Biochemist: Which surface of the target does this nanobody cover?

Structural biologist: The target is a CobW C-terminal domain-containing protein from Deinococcus. The nanobody lies across a helical stretch, the neighbouring strands and a loop near the C-terminus. No affinity measurements back what follows: structures and outcomes alike are predictions.

Biochemist: Here are the sequences, numbered sequentially along each chain rather than by an antibody scheme.

Target: MISVSRTSALSTPNRRKSFTLEADQCLSLWGWQALTERIVTRPGHVLRVKGHLSLDAHPERLLVQAVRDVMTIEPTGQPRDNTCQLVVIGRDLNPSEEREFFARALTFQPSNPLARTGVAAER

Starting nanobody: QVQLVETGGGLVQPGGSLRLSCTASGFIFELFIMTWYRQAPGKQRELVAVIKFDNSNTNYTDSVRGRFTISRDNTKNMVYLQMNSLKPEDTAVYYCNVKGFNSWGQGTQVTVSS

Each trial is compared with the best design so far, the reference. What happens in trial 1, with L31→N in the binder's CDR1 and N57→T in CDR2?

Structural biologist: The variant is predicted to bind far worse. In the reference, L31 rests against target L29, L55 and I73, while N57 only grazes target P113. The variant cannot be placed reliably, but a polar amide in that greasy patch is the likelier culprit.

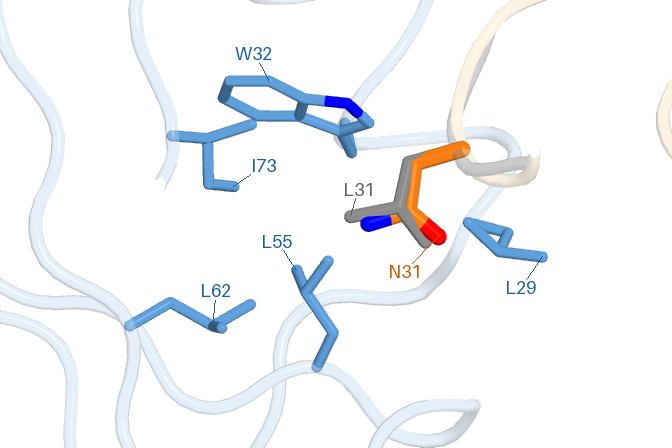
L31→N laid onto the earlier design's pose near target L29, W32, L55 and I73, with the old side chain gray, the new one orange and target residues blue. Dashes in these pictures mark polar contacts in a single prediction; the text counts only contacts that most of the models share.

Biochemist: Trial 2 makes F32→H, also in CDR1.

Structural biologist: Computed binding goes down. The phenylalanine lies against target W32 and I73. Histidine is smaller and more polar, so it probably suits them less, though the variant's pose is too uncertain to tell.

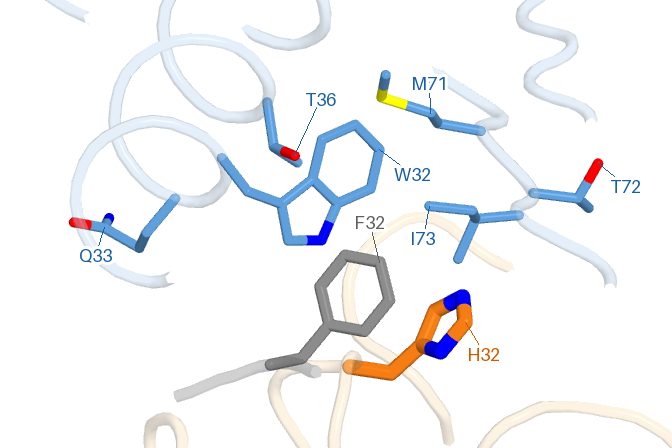
F32→H near target W32, M71 and I73.

Biochemist: And G100→L with F101→L, in CDR3, for trial 3?

Structural biologist: That pair is predicted to bind worse. G100 skims target E37, V40 and T41, and F101 covers target T36, V40 and M71. With no dependable model of the variant, I cannot single out either leucine.

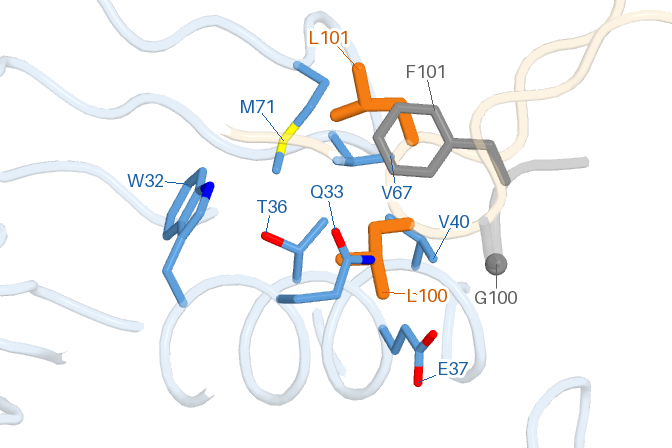
G100→L and F101→L laid onto the earlier design's pose near target T36, E37, V40 and M71.

Biochemist: Trial 4 has I28→Y and L31→Y, both in CDR1.

Structural biologist: Computed binding goes down sharply. I28 normally sits on target I73, E74 and P75, beside the patch that L31 occupies. Two large rings may crowd this area, but no trustworthy pose emerges to show it.

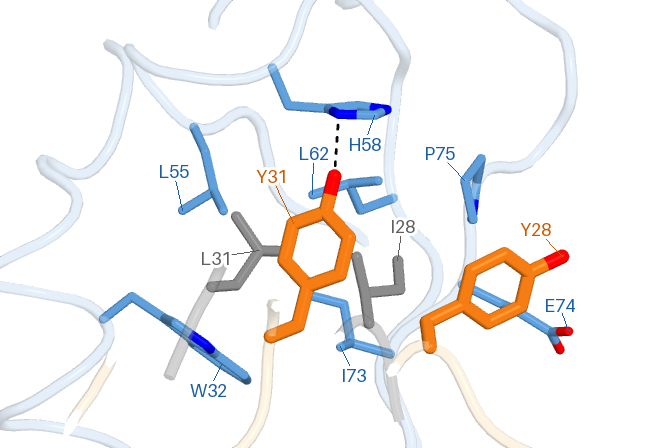
I28→Y and L31→Y near target L55, I73, E74 and P75.

Biochemist: What about trial 5, K52→G and N59→S in CDR2?

Structural biologist: This design is predicted to bind far better and becomes the reference. K52 lay against target W30 and T117, whereas glycine just brushes W30 and L114. N59 hydrogen-bonded to target T117 and the L114 backbone; serine simply rests on L114. The pose shifts, bringing binder V50 onto target L114 and binder N57 onto P113 and L114. Smaller side chains may let CDR2 settle against this loop, though the two substitutions' effects cannot be separated.

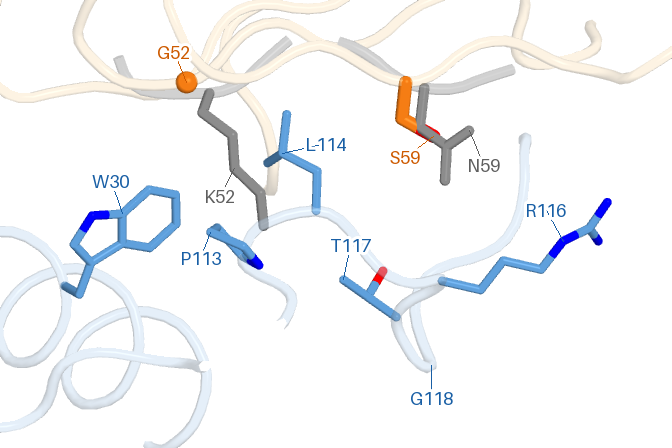
K52→G and N59→S near target W30, P113, L114 and T117.

Biochemist: Trial 6 is F32→L.

Structural biologist: It is predicted to bind worse. Leucine keeps no stable hold on the target where phenylalanine met W32 and I73. The pose moves, and although binder S59 gains a hydrogen bond to the target L114 backbone, binder K99 leaves T117. Taken with the histidine, this suggests the position needs a broad, largely nonpolar ring.

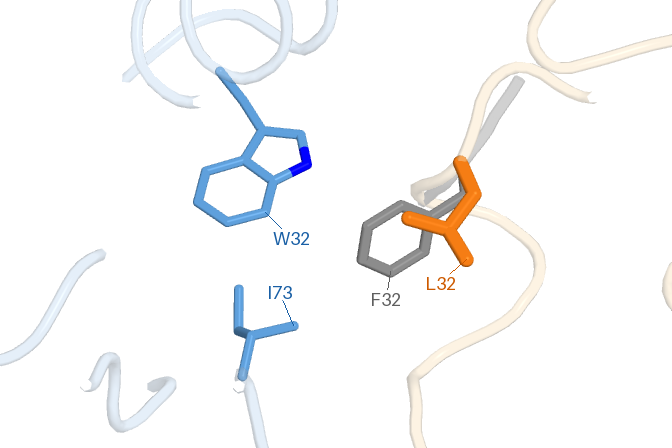
F32→L beside target W32 and I73.

Biochemist: In trial 7, G100→T?

Structural biologist: Computed binding goes up, making this the reference. Glycine had no lasting contact here; threonine lightly touches target T36 and M71, while binder K99 comes off target T117. Those contacts explain little, but a branched residue might also steady CDR3.

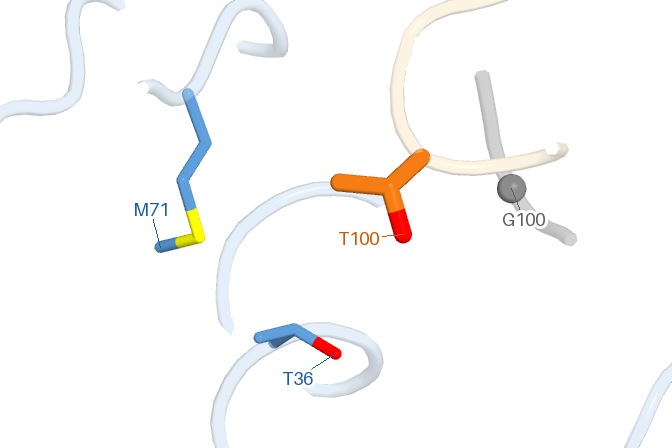
G100→T beside target T36 and M71.

Biochemist: Trial 8 combines I28→V with T58→I in CDR2.

Structural biologist: The combination is predicted to bind worse. I28 leans on target E74 and P75, but the shorter valine hardly reaches I73 and P75. Position 58 stays marginal, grazing target L114 either way and losing a faint touch on R123. Lost packing at 28 seems the more plausible cause.

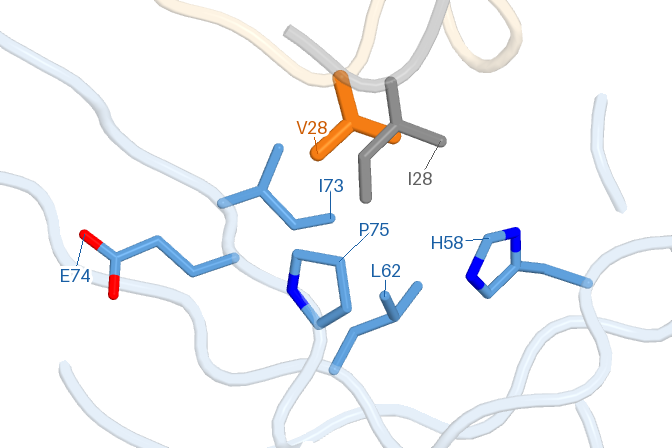
I28→V near target I73, E74 and P75.

Biochemist: How does trial 9 fare, with L31→Y and T58→Y?

Structural biologist: Computed binding goes down a long way. Y31 keeps the leucine's backbone hydrogen bond to target W32 and its contact with L55, and adds H58, L62 and I73, with a hydrogen bond to H58. Binder Y58 loses touch with the target. The pose shifts too, with binder T100 hydrogen-bonding to target Q33. The extra contacts don't explain the drop; perhaps the ring fits only by displacing the nanobody.

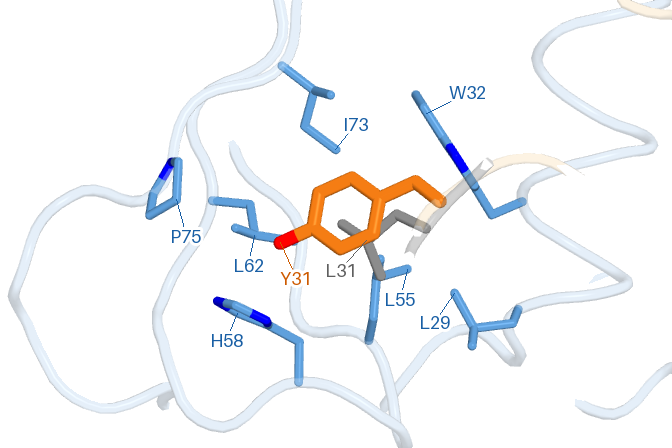
L31→Y among target W32, L55, H58, L62 and I73.

Biochemist: Trial 10 makes I33→G in CDR1.

Structural biologist: The prediction is that it binds far worse. Isoleucine nestles against target W30 and Q33, and glycine holds neither. That probably leaves a gap against the helix, and may loosen CDR1 as well.

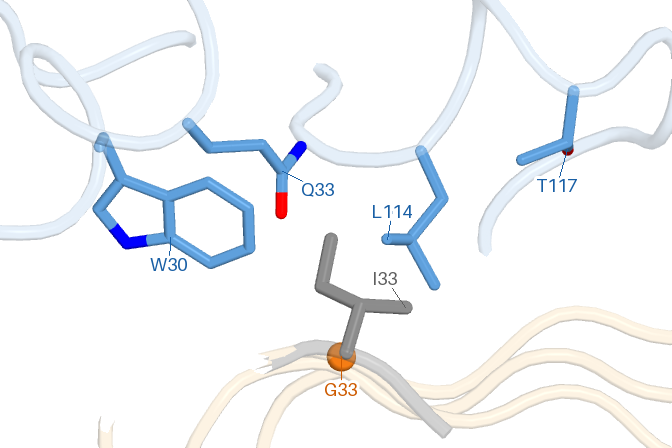
I33→G near target W30 and Q33.

Biochemist: Trial 11 pairs F32→Y with G52→A.

Structural biologist: Computed binding is about unchanged, so the reference stays. Tyrosine keeps the phenylalanine's contacts with target W32 and I73, and alanine sits on target W30, which glycine only skimmed. Binder L31 also gains target L29, and binder T100 gains E37 and V40. Both substitutions look tolerated, though opposing effects could be cancelling.

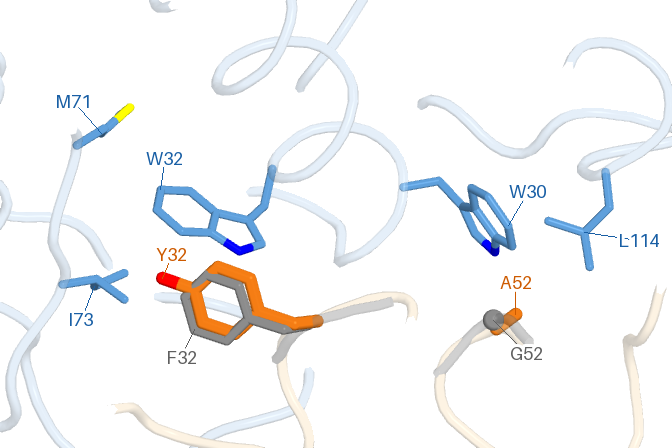
F32→Y and G52→A near target W30, W32, I73 and L114.

Biochemist: What does trial 12 give, with L31→Y and V50→I in CDR2?

Structural biologist: A variant predicted to bind far worse. Isoleucine meets target L114 just as valine does. Y31 keeps the leucine's contacts and spreads onto target L29, H58 and I73, again hydrogen-bonding to H58. Tyrosine here has now accompanied steep drops with different partners, so I suspect it, although it is never tested alone and its contacts show no obvious fault.

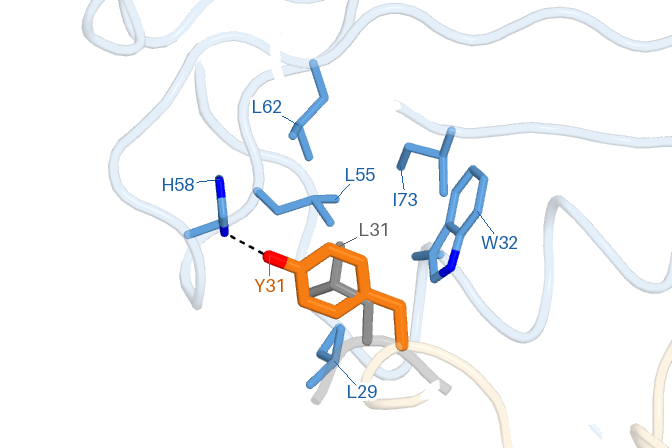
L31→Y among target L29, W32, L55, H58 and I73.

Biochemist: Trial 13 is L31→M with F53→I in CDR2.

Structural biologist: Computed binding goes down steeply. In the reference, L31 touches target L55 and F53 spans target L29, W30 and Q33. Both replacements are hydrophobic, so shape may be what matters, but the variant has no reliable placement and either could be responsible.

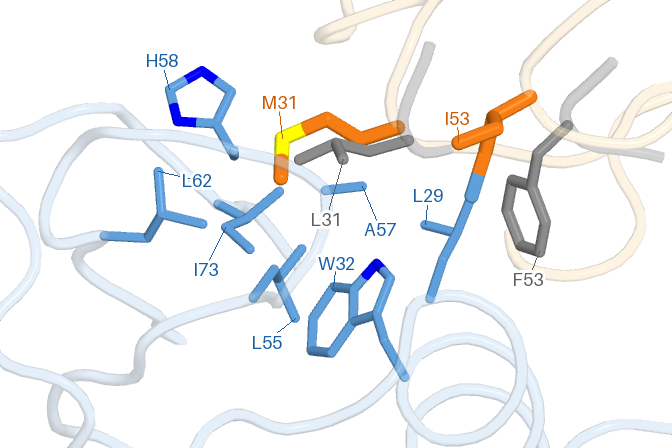
L31→M and F53→I near target L29, W32, L55 and A57.

Biochemist: And F53→E, in trial 14?

Structural biologist: It is predicted to bind far worse. Glutamate only brushes target L29, W30 and A57, and a charge is probably a poor replacement for a ring on that nonpolar surface. The pose also shifts: binder L31 loses target L55 and its hydrogen bond to W32, sliding onto H58, L62 and I73, while binder F32 leaves target W32. F53 seems to help keep CDR1 seated.

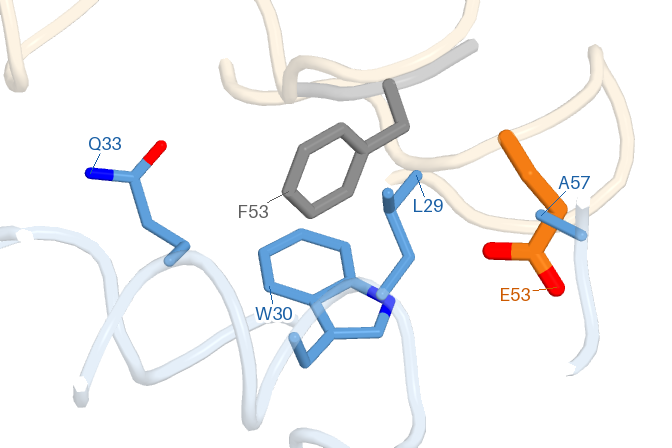
F53→E near target L29, W30, Q33 and A57.

Biochemist: Trial 15 brings N57→D and F101→L.

Structural biologist: Computed binding goes up, and this becomes the reference. Aspartate keeps the asparagine's contacts with target P113 and L114 but not W30. Leucine settles on target M71, which F101 by now only grazes. That closer fit may help, but the credit could belong to either substitution. F101→L was also in trial 3, so its partner or the surrounding sequence evidently matters.

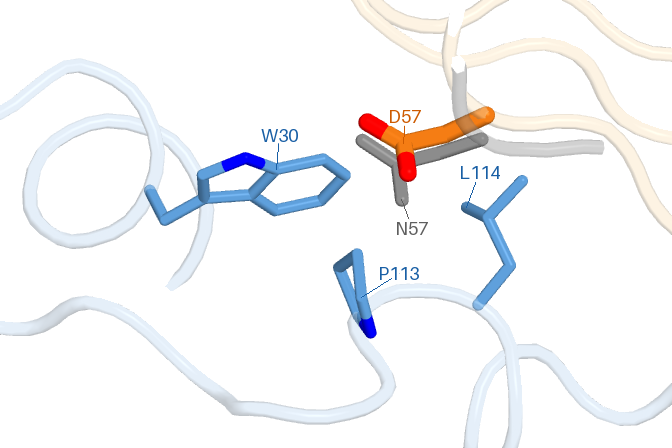
N57→D near target W30, P113 and L114.

Biochemist: What follows from D57→W in trial 16?

Structural biologist: The design is predicted to bind worse. Tryptophan keeps target P113 and reaches W30 and P110, but gives up L114. Binder S59 also loses L114, and binder L101 loses target M71. The bulky ring may prop CDR2 away from the loop.

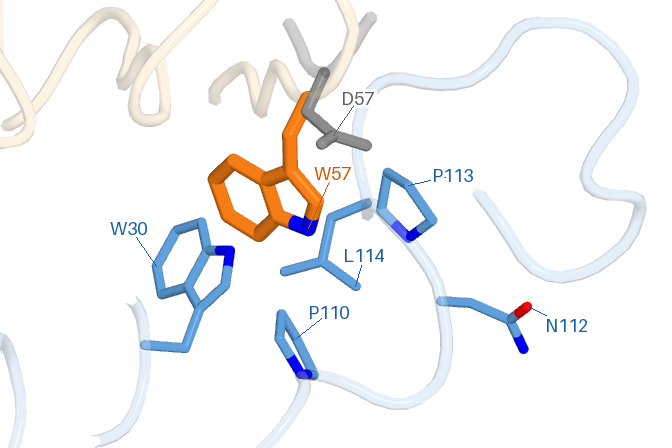
D57→W near target W30, P110, P113 and L114.

Biochemist: Trial 17 makes D57→N and T100→G.

Structural biologist: Computed binding goes down. Asparagine holds target L114 but not P113. T100 rests on target T36 and E37 in the reference, while glycine merely skims V40; binder I28 picks up target I73. Losing the threonine plausibly contributes, given trial 7, but the aspartate's share remains unknown.

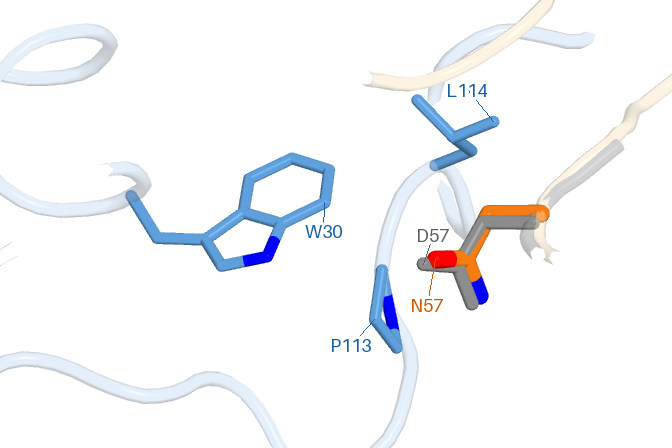
D57→N near target W30, P113 and L114.

Biochemist: Which design is best overall?

Structural biologist: The one from trial 15, carrying K52→G, N57→D, N59→S, G100→T and F101→L. It is predicted to bind far better than the start, and its interface is modelled with confidence.

Final nanobody: QVQLVETGGGLVQPGGSLRLSCTASGFIFELFIMTWYRQAPGKQRELVAVIGFDNSDTSYTDSVRGRFTISRDNTKNMVYLQMNSLKPEDTAVYYCNVKTLNSWGQGTQVTVSS

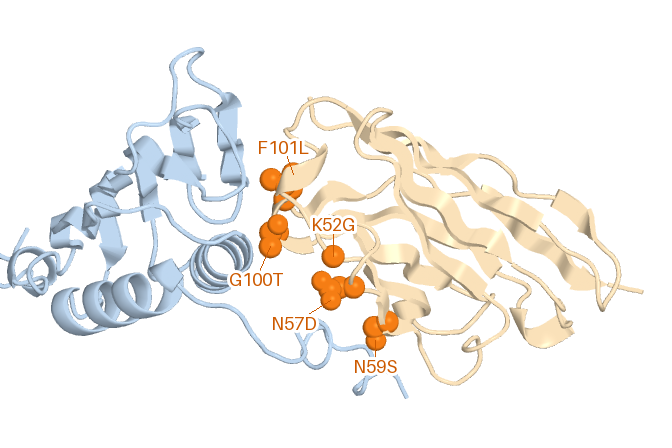
The whole final complex, with the target pale blue, the binder pale orange and the side chains that differ from the start as orange spheres.

Biochemist: So what does this target want from a binder?

Structural biologist: The predictions favor keeping a hydrophobic core from the starting design. Binder I33 and F53 cover target W30, with I33 also on Q33 and F53 on L29. Binder position 32 wants phenylalanine, or perhaps tyrosine, against target W32 and I73. Binder L31 on target L55 and binder I28 on E74 and P75 look worth keeping, though they were only changed in pairs.

Along the target loop around P113 and L114, the predictions favor compact binder residues: valine at 50, glycine or possibly alanine at 52, aspartate at 57 and serine at 59. In CDR3 they favor threonine at 100, against target T36 and E37, and accept leucine at 101, against M71.

They argue against histidine or leucine at binder position 32, glycine at 33, glutamate at 53, tryptophan at 57 and probably tyrosine at 31. Side chains that fit the existing surface do better in these models than large ones that merely reach more of it.